The starting design was an antibody Fv set against a largely helical surface of SarT, an HTH-type transcriptional regulator from Staphylococcus aureus. The structures described here were computed, as was each gain or loss in binding, and none was checked by experiment.

Target sequence: MNDLKSKSNIKLMKRVLTTYELRKYLKKYFCLTLDNYLVLAYLDVFKNDEGKYFMRDIISYIGIDQSRIVKSVKELSKKGYLNKCRDPHDSRNVIIVVSVKQHNYIKNLLSEININET

Starting design: VH: EVQLVESGGGLVQPGRSLRLSCTASGFIFRFHWMSWVRQAPGKGLEWVAEINTKNNNLHTEYAESVKGRFTISRDDSKSIVYLQMNSLRTEDTALYYCTRNTHIFRIGDGLVYSKMDVWGKGTTVTVSS VL: DIQMTQSPSSVSASVGDRVTITCRASQSIGNYLNWYQQKPGKAPKLLIYAASSLQSGVPSRFSGSGSGTDFTLTISSLQPEDFASYFCQQSYSTPYTFGGGTKVEME

Numbering runs sequentially along each chain, without an antibody scheme. Binder residues are marked VH or VL, and unmarked residues belong to SarT.

CDR-H3 paired its backbone with the target's C-terminal strand and tail, from Asn114 to Thr118, and rested VH Phe105 against the helix bearing Leu22 and Tyr25. CDR-H1 covered the helical stretch from Tyr105 to Glu112, while CDR-H2 hydrogen-bonded to the backbone of Lys27 and Lys28. VL Tyr49 and VL Ser53 reached Asn116.

The first variant was VH Ile104Leu + Phe105Trp + Ile107Ser. VH Ile104 had touched Asn114, VH Phe105 had lain against Thr18, Glu21, Leu22 and Tyr25, and VH Ile107 had covered Ile115 and Glu117. The combination scored far below the starting design, which remained the baseline. The leucine and tryptophan kept their predecessors' partners, but serine traded its packing for hydrogen bonds to the target backbone. Lost nonpolar contact or an oversized ring could have been responsible.

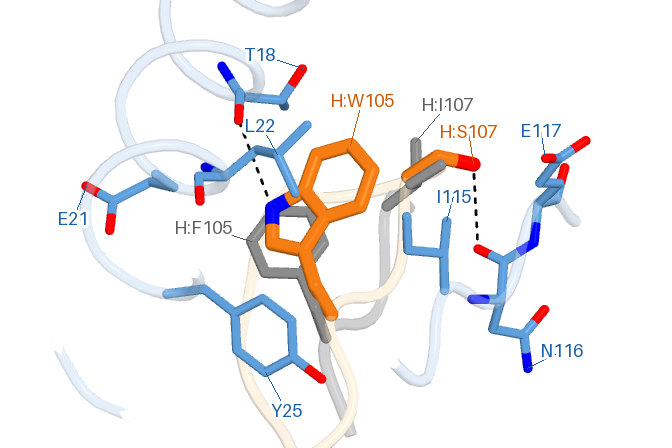
VH Phe105Trp + Ile107Ser near Thr18, Leu22, Tyr25 and Ile115, with old side chains gray, new ones orange and target residues blue. Only one of the repeated predictions is pictured each time, with dashes for its possible hydrogen bonds; a bond that most other predictions lack is treated as absent in the text.

In VH Ile28Phe + Trp33Asp + Asn55Pro, the isoleucine had contacted Tyr105, Asn108, Leu109 and Glu112, the tryptophan Lys28 and Tyr29, and the asparagine Cys31 and the backbone of Lys27 and Lys28. This was predicted to be deleterious. Phenylalanine kept the same neighbors, proline retained only Cys31, and aspartate made no lasting contact. Replacing an aromatic face with a small charged group was a plausible cost.

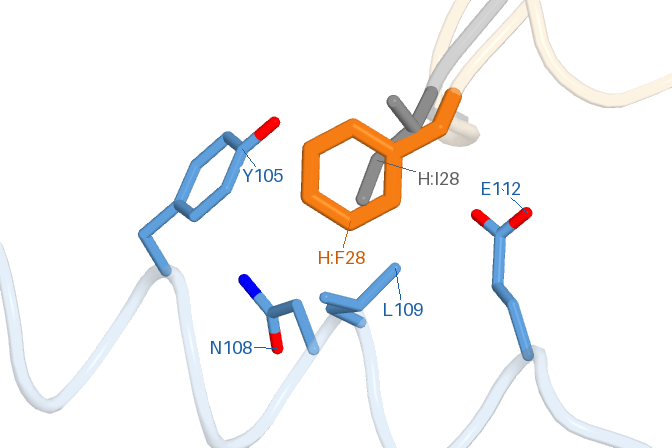
VH Ile28Phe beside Tyr105, Asn108, Leu109 and Glu112.

VH Phe27Arg + Ile104Asn + Arg106Tyr replaced residues that had, respectively, grazed Glu112, leaned on Asn114 and rested on Asn116. It was predicted to be neutral. The new arginine hydrogen-bonded to Ser111 and the asparagine to Asn116, while tyrosine reached Thr118. However, VH Ile28 lost its hold on Glu112, so gains and losses may have canceled.

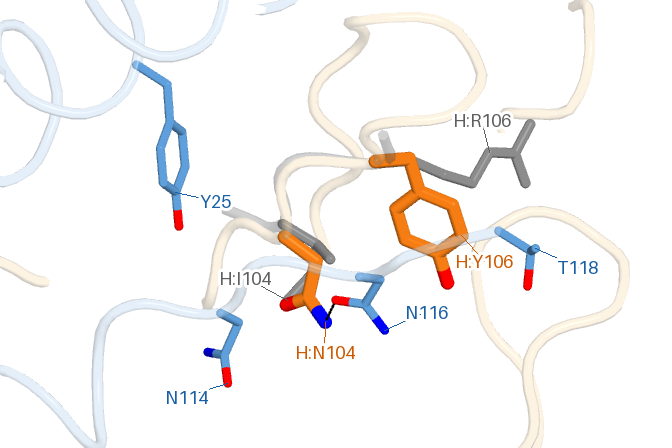
VH Ile104Asn + Arg106Tyr with Tyr25, Asn114, Asn116 and Thr118.

VL Ser53Trp removed a CDR-L2 hydroxyl that had hydrogen-bonded to Asn116. This change was expected to reduce affinity. The indole met Glu117 and Thr118, but VH Arg106 came off Asn116 and VH Ile107 lost its backbone bond there. In this setting, the added bulk apparently disturbed CDR-H3.

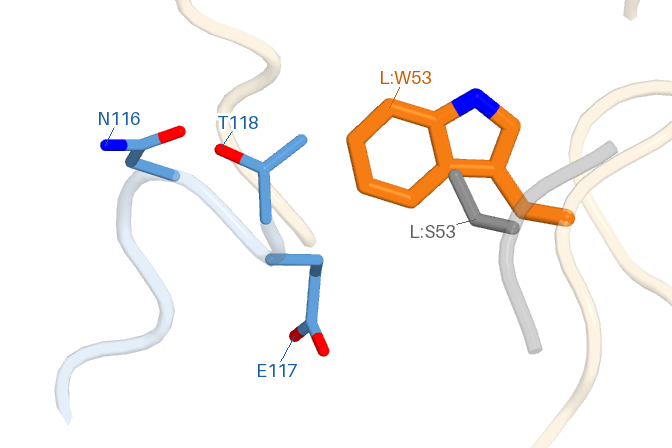
VL Ser53Trp near Asn116, Glu117 and Thr118.

VH Arg106His altered the CDR-H3 residue lying against Asn116. It scored slightly above the baseline and was carried forward. Histidine preserved the packing and added a hydrogen bond to Asn116, although VL Ser53 lost its own. A shorter side chain may have fitted beside the strand more easily than the long, charged arginine.

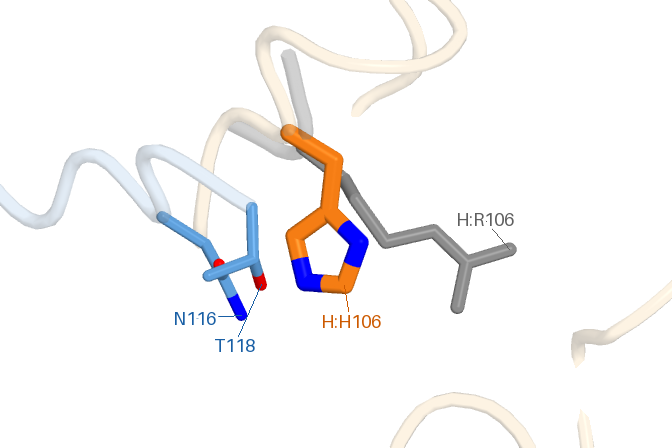
VH Arg106His beside Asn116 and Thr118.

Next came VH Asn52Lys + Asn55Pro + Thr102Gly. VH Asn52 had no stable partner and VH Thr102 only brushed Asn114, whereas VH Asn55 bonded to the backbone of Lys27 and Lys28. The set was predicted to be tolerated, without gain. Lysine and glycine made no persistent contacts, and proline kept Cys31 but gave up the hydrogen bonds, suggesting that these were dispensable.

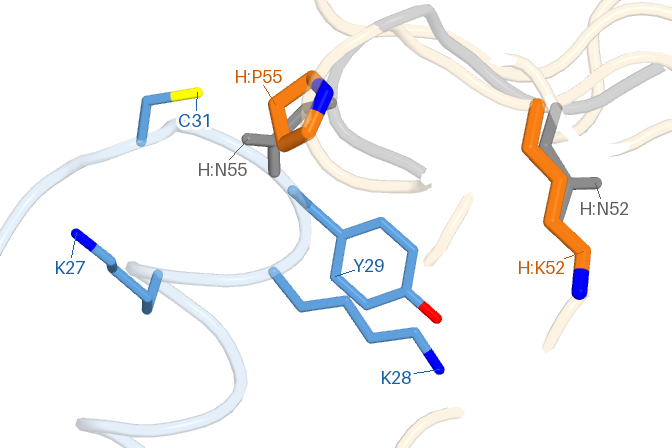
VH Asn52Lys + Asn55Pro with Lys27, Lys28, Tyr29 and Cys31.

VH Asn55Pro + Ile104Thr + Gly108Thr changed that same asparagine, the isoleucine on Asn114 and a glycine skimming Thr118. It scored level with the baseline. Proline again held Cys31, VH Thr104 still met Asn114, and VH Thr108 hardly engaged the tail. A small, branched polar residue seemed adequate against Asn114.

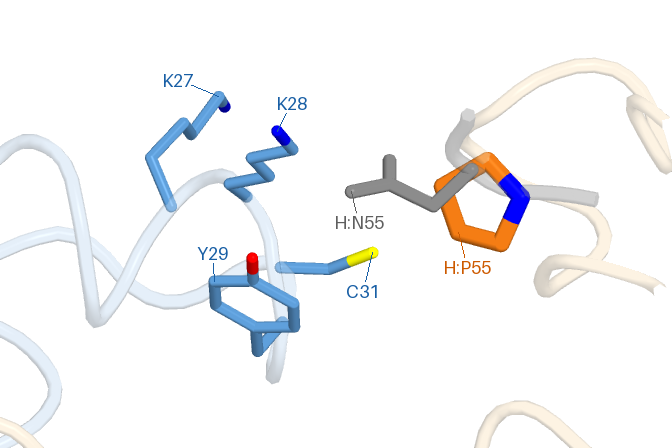
VH Asn55Pro near Lys27, Lys28, Tyr29 and Cys31.

With VH Arg30Leu + His106Leu + Gly108Ala, the outgoing arginine had hydrogen-bonded to Tyr105, the histidine had done so to Asn116, and the glycine had lain near Thr118. The prediction was neutral. Both side-chain bonds disappeared, but VH Leu106 nestled against Asn116 and Thr118, and the alanine's backbone paired with Glu117, perhaps in compensation.

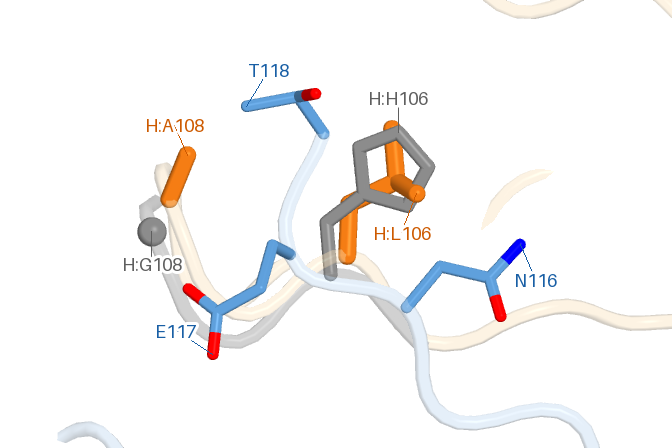
VH His106Leu + Gly108Ala along Asn116, Glu117 and Thr118.

VL Ser53Trp was then tested on the VH His106 baseline, where the serine made only glancing contact with Asn116. It was expected to leave affinity about unchanged. Tryptophan settled against Asn116 with no losses elsewhere. Since the two backgrounds differed only at VH 106, histidine appeared to accommodate the indole better than arginine had.

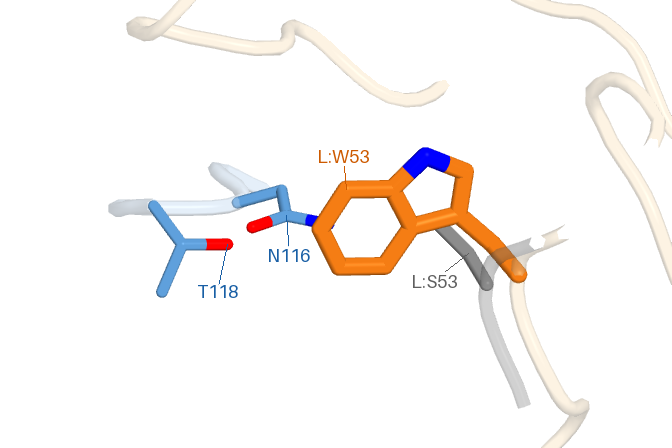
VL Ser53Trp beside Asn116 and Thr118.

VH Phe27Lys replaced a CDR-H1 ring that scarcely reached Glu112. It was predicted to be neutral. Lysine lay against Glu112, but VH Ile28 lost its packing there and VH Arg30 its bond to Tyr105. Bringing opposite charges together seemed merely to redistribute contacts.

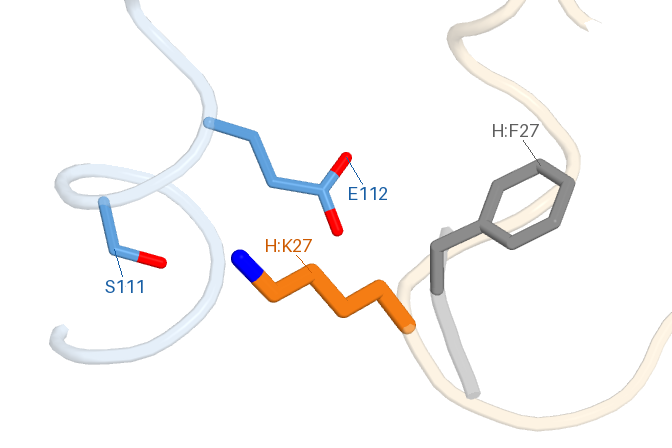
VH Phe27Lys near Ser111 and Glu112.

VH Thr102Leu + Phe105Leu + His106Thr involved a light contact with Asn114, the ring spanning Thr18 to Tyr25, and the hydrogen bond to Asn116. The variant was predicted to be damaging. VH Leu102 gained packing against Asn114, but VH Leu105 no longer reached Thr18 and the threonine made only faint contacts. Backbone pairing at VH 105 survived, so poorer coverage of the helix was a likely cause, though it was not tested alone.

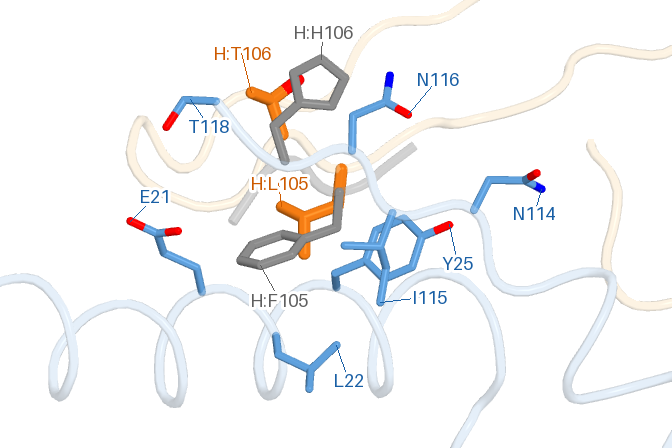
VH Phe105Leu + His106Thr among Glu21, Leu22, Tyr25, Asn114 and Asn116.

VH Trp33Tyr put a smaller aromatic where the indole had touched Lys28 and Tyr29. It scored about the same as the baseline and was not adopted at this step. Tyrosine kept only Tyr29, which suggested that this aromatic contact was enough.

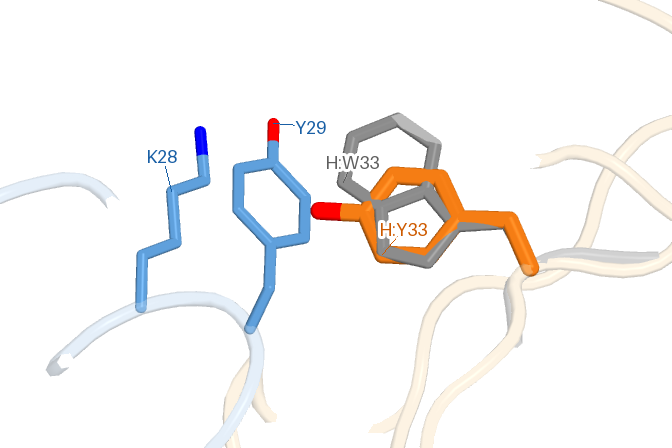
VH Trp33Tyr with Lys28 and Tyr29.

VH Ile104Val + VH Ile107Met + VL Ser53Trp spanned both chains. The first isoleucine had rested on Asn114, the second on Ile115 and Glu117, and the serine had grazed Asn116. This combination was expected to enhance affinity and became the baseline. Valine retained Asn114, and tryptophan covered Asn116 and Thr118. Methionine preserved the old packing and the backbone bond to Asn116 while extending to Thr18. Its flexible, nonpolar reach offered a reasonable explanation, since the tryptophan alone had been neutral, but the three changes may have acted together.

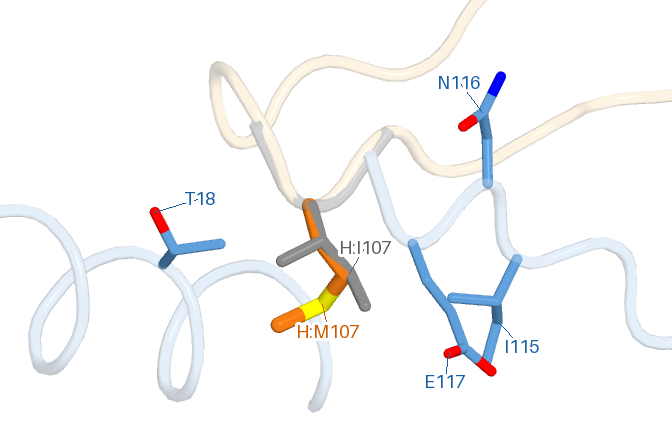
VH Ile107Met among Thr18, Ile115, Asn116 and Glu117.

In VH Ile28Leu + Trp33Tyr + His106Ser, the old residues had engaged the Tyr105 to Glu112 helix, Lys28 and Tyr29, and Asn116, respectively. The variant was predicted to be slightly beneficial, and all three changes were kept. Leucine preserved the helix contacts, tyrosine held Tyr29, and serine only brushed Thr18 and Asn116. VH Phe105 also gained contact with Ile115, possibly reflecting a better-seated loop, but the contacts did not single out a cause.

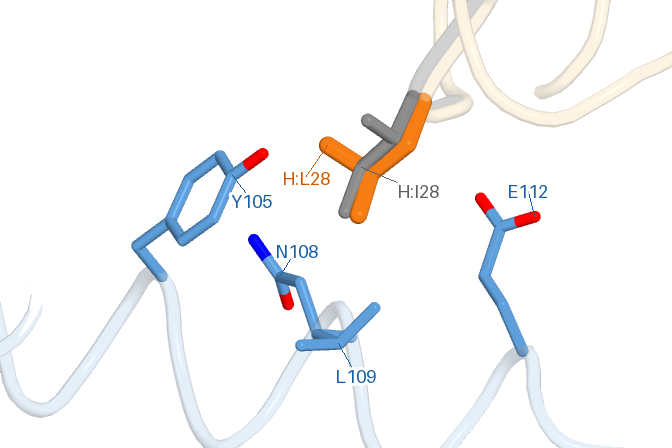
VH Ile28Leu against Tyr105, Asn108, Leu109 and Glu112.

VL Trp53Thr took away the indole lying on Asn116. It was predicted to be tolerated, and the baseline stayed as it was. Threonine made little contact with Asn116, while VH Ser106 and VH Gly108 gained hydrogen bonds to the Thr118 backbone. A large residue therefore seemed unnecessary here.

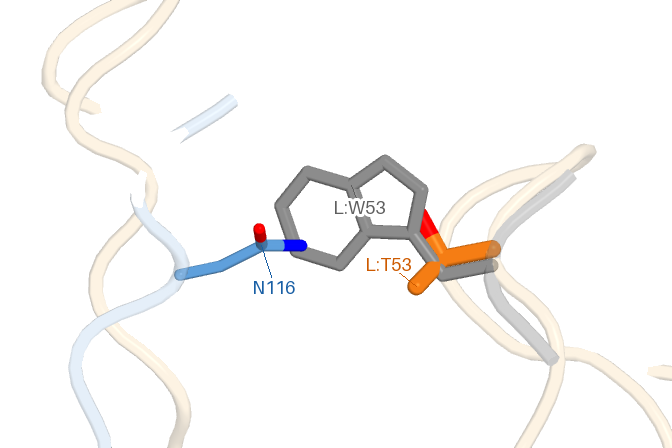
VL Trp53Thr beside Asn116.

VH His32Gln + VH Met107His + VL Trp53Ser replaced a histidine bonded to and packed against Glu112, the methionine bridging Thr18 and the strand, and the tryptophan on Asn116. It scored below the baseline. Glutamine and serine hydrogen-bonded to Glu112 and Asn116, respectively, while VH His107 kept Thr18 and Glu117 but lost Ile115. Serine at VH 107 had also lost Ile115, pointing to a need for nonpolar contact there, although neither change was isolated.

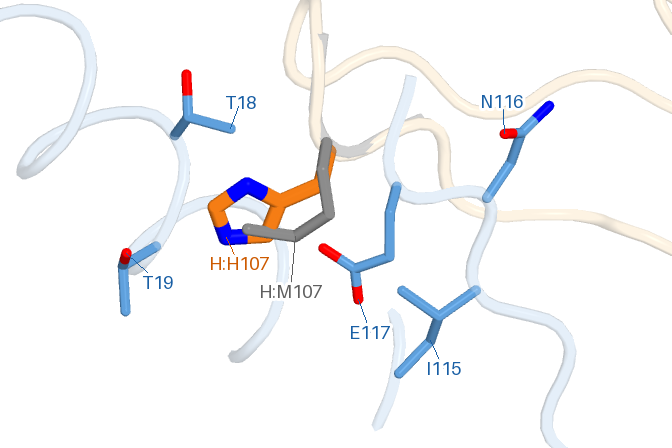
VH Met107His near Thr18, Ile115, Asn116 and Glu117.

VH His32Ile exchanged the histidine bonded to Glu112 for a purely nonpolar side chain. The change was predicted to be neutral. Isoleucine hardly met Glu112, and VH Leu28 also lost its backbone bond to that residue. The contacts did not explain why this cost so little.

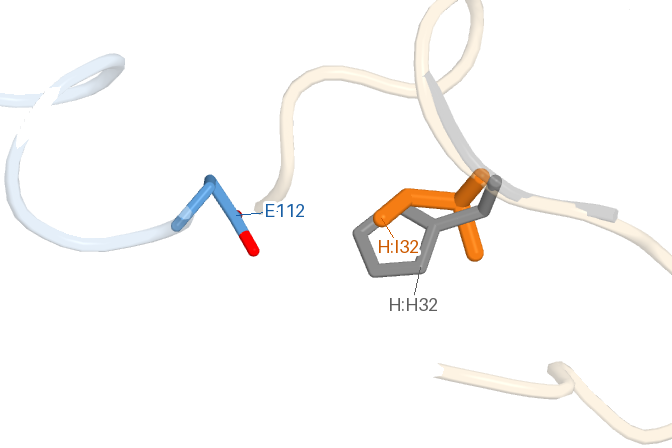
VH His32Ile beside Glu112.

The best design overall carried VH Ile28Leu + Trp33Tyr + Ile104Val + Arg106Ser + Ile107Met together with VL Ser53Trp. It scored far above the starting design, and its interface was modelled with confidence.

Final design: VH: EVQLVESGGGLVQPGRSLRLSCTASGFLFRFHYMSWVRQAPGKGLEWVAEINTKNNNLHTEYAESVKGRFTISRDDSKSIVYLQMNSLRTEDTALYYCTRNTHVFSMGDGLVYSKMDVWGKGTTVTVSS VL: DIQMTQSPSSVSASVGDRVTITCRASQSIGNYLNWYQQKPGKAPKLLIYAASWLQSGVPSRFSGSGSGTDFTLTISSLQPEDFASYFCQQSYSTPYTFGGGTKVEME

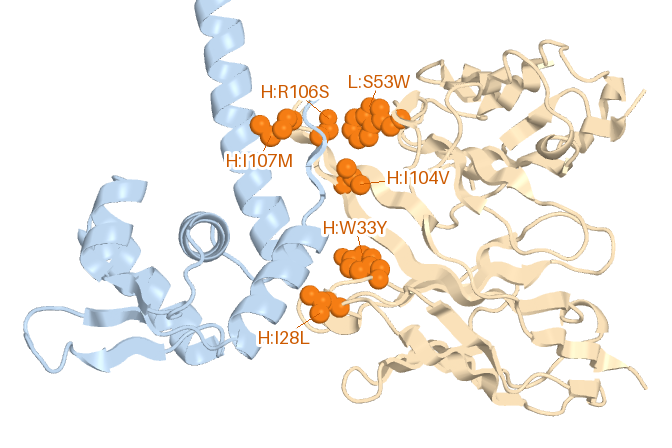
The final complex, with SarT pale blue, the binder pale orange and side chains that differ from the start as orange spheres.

Taken together, the predictions favored a CDR-H3 that paired its backbone with Asn114 and Asn116 and laid nonpolar side chains between that strand and the Thr18 to Tyr25 helix. That meant phenylalanine at VH 105 and methionine, or else isoleucine, at VH 107 against Ile115. In CDR-H1, they favored leucine or isoleucine at VH 28 against the Leu109 helix and an aromatic at VH 33 against Tyr29. VH Phe31, VH Asn56, VH His103 and VH Val112 also supported the interface but were never varied.

Compact residues suited VH 104 and VH 106, while individual side-chain hydrogen bonds from VH 30, VH 32 and VH 55 appeared replaceable. The changes to avoid, inferred mostly from combined variants, were tryptophan or leucine at VH 105, polar residues at VH 107, aspartate at VH 33, and tryptophan at VL 53 while VH 106 was still arginine.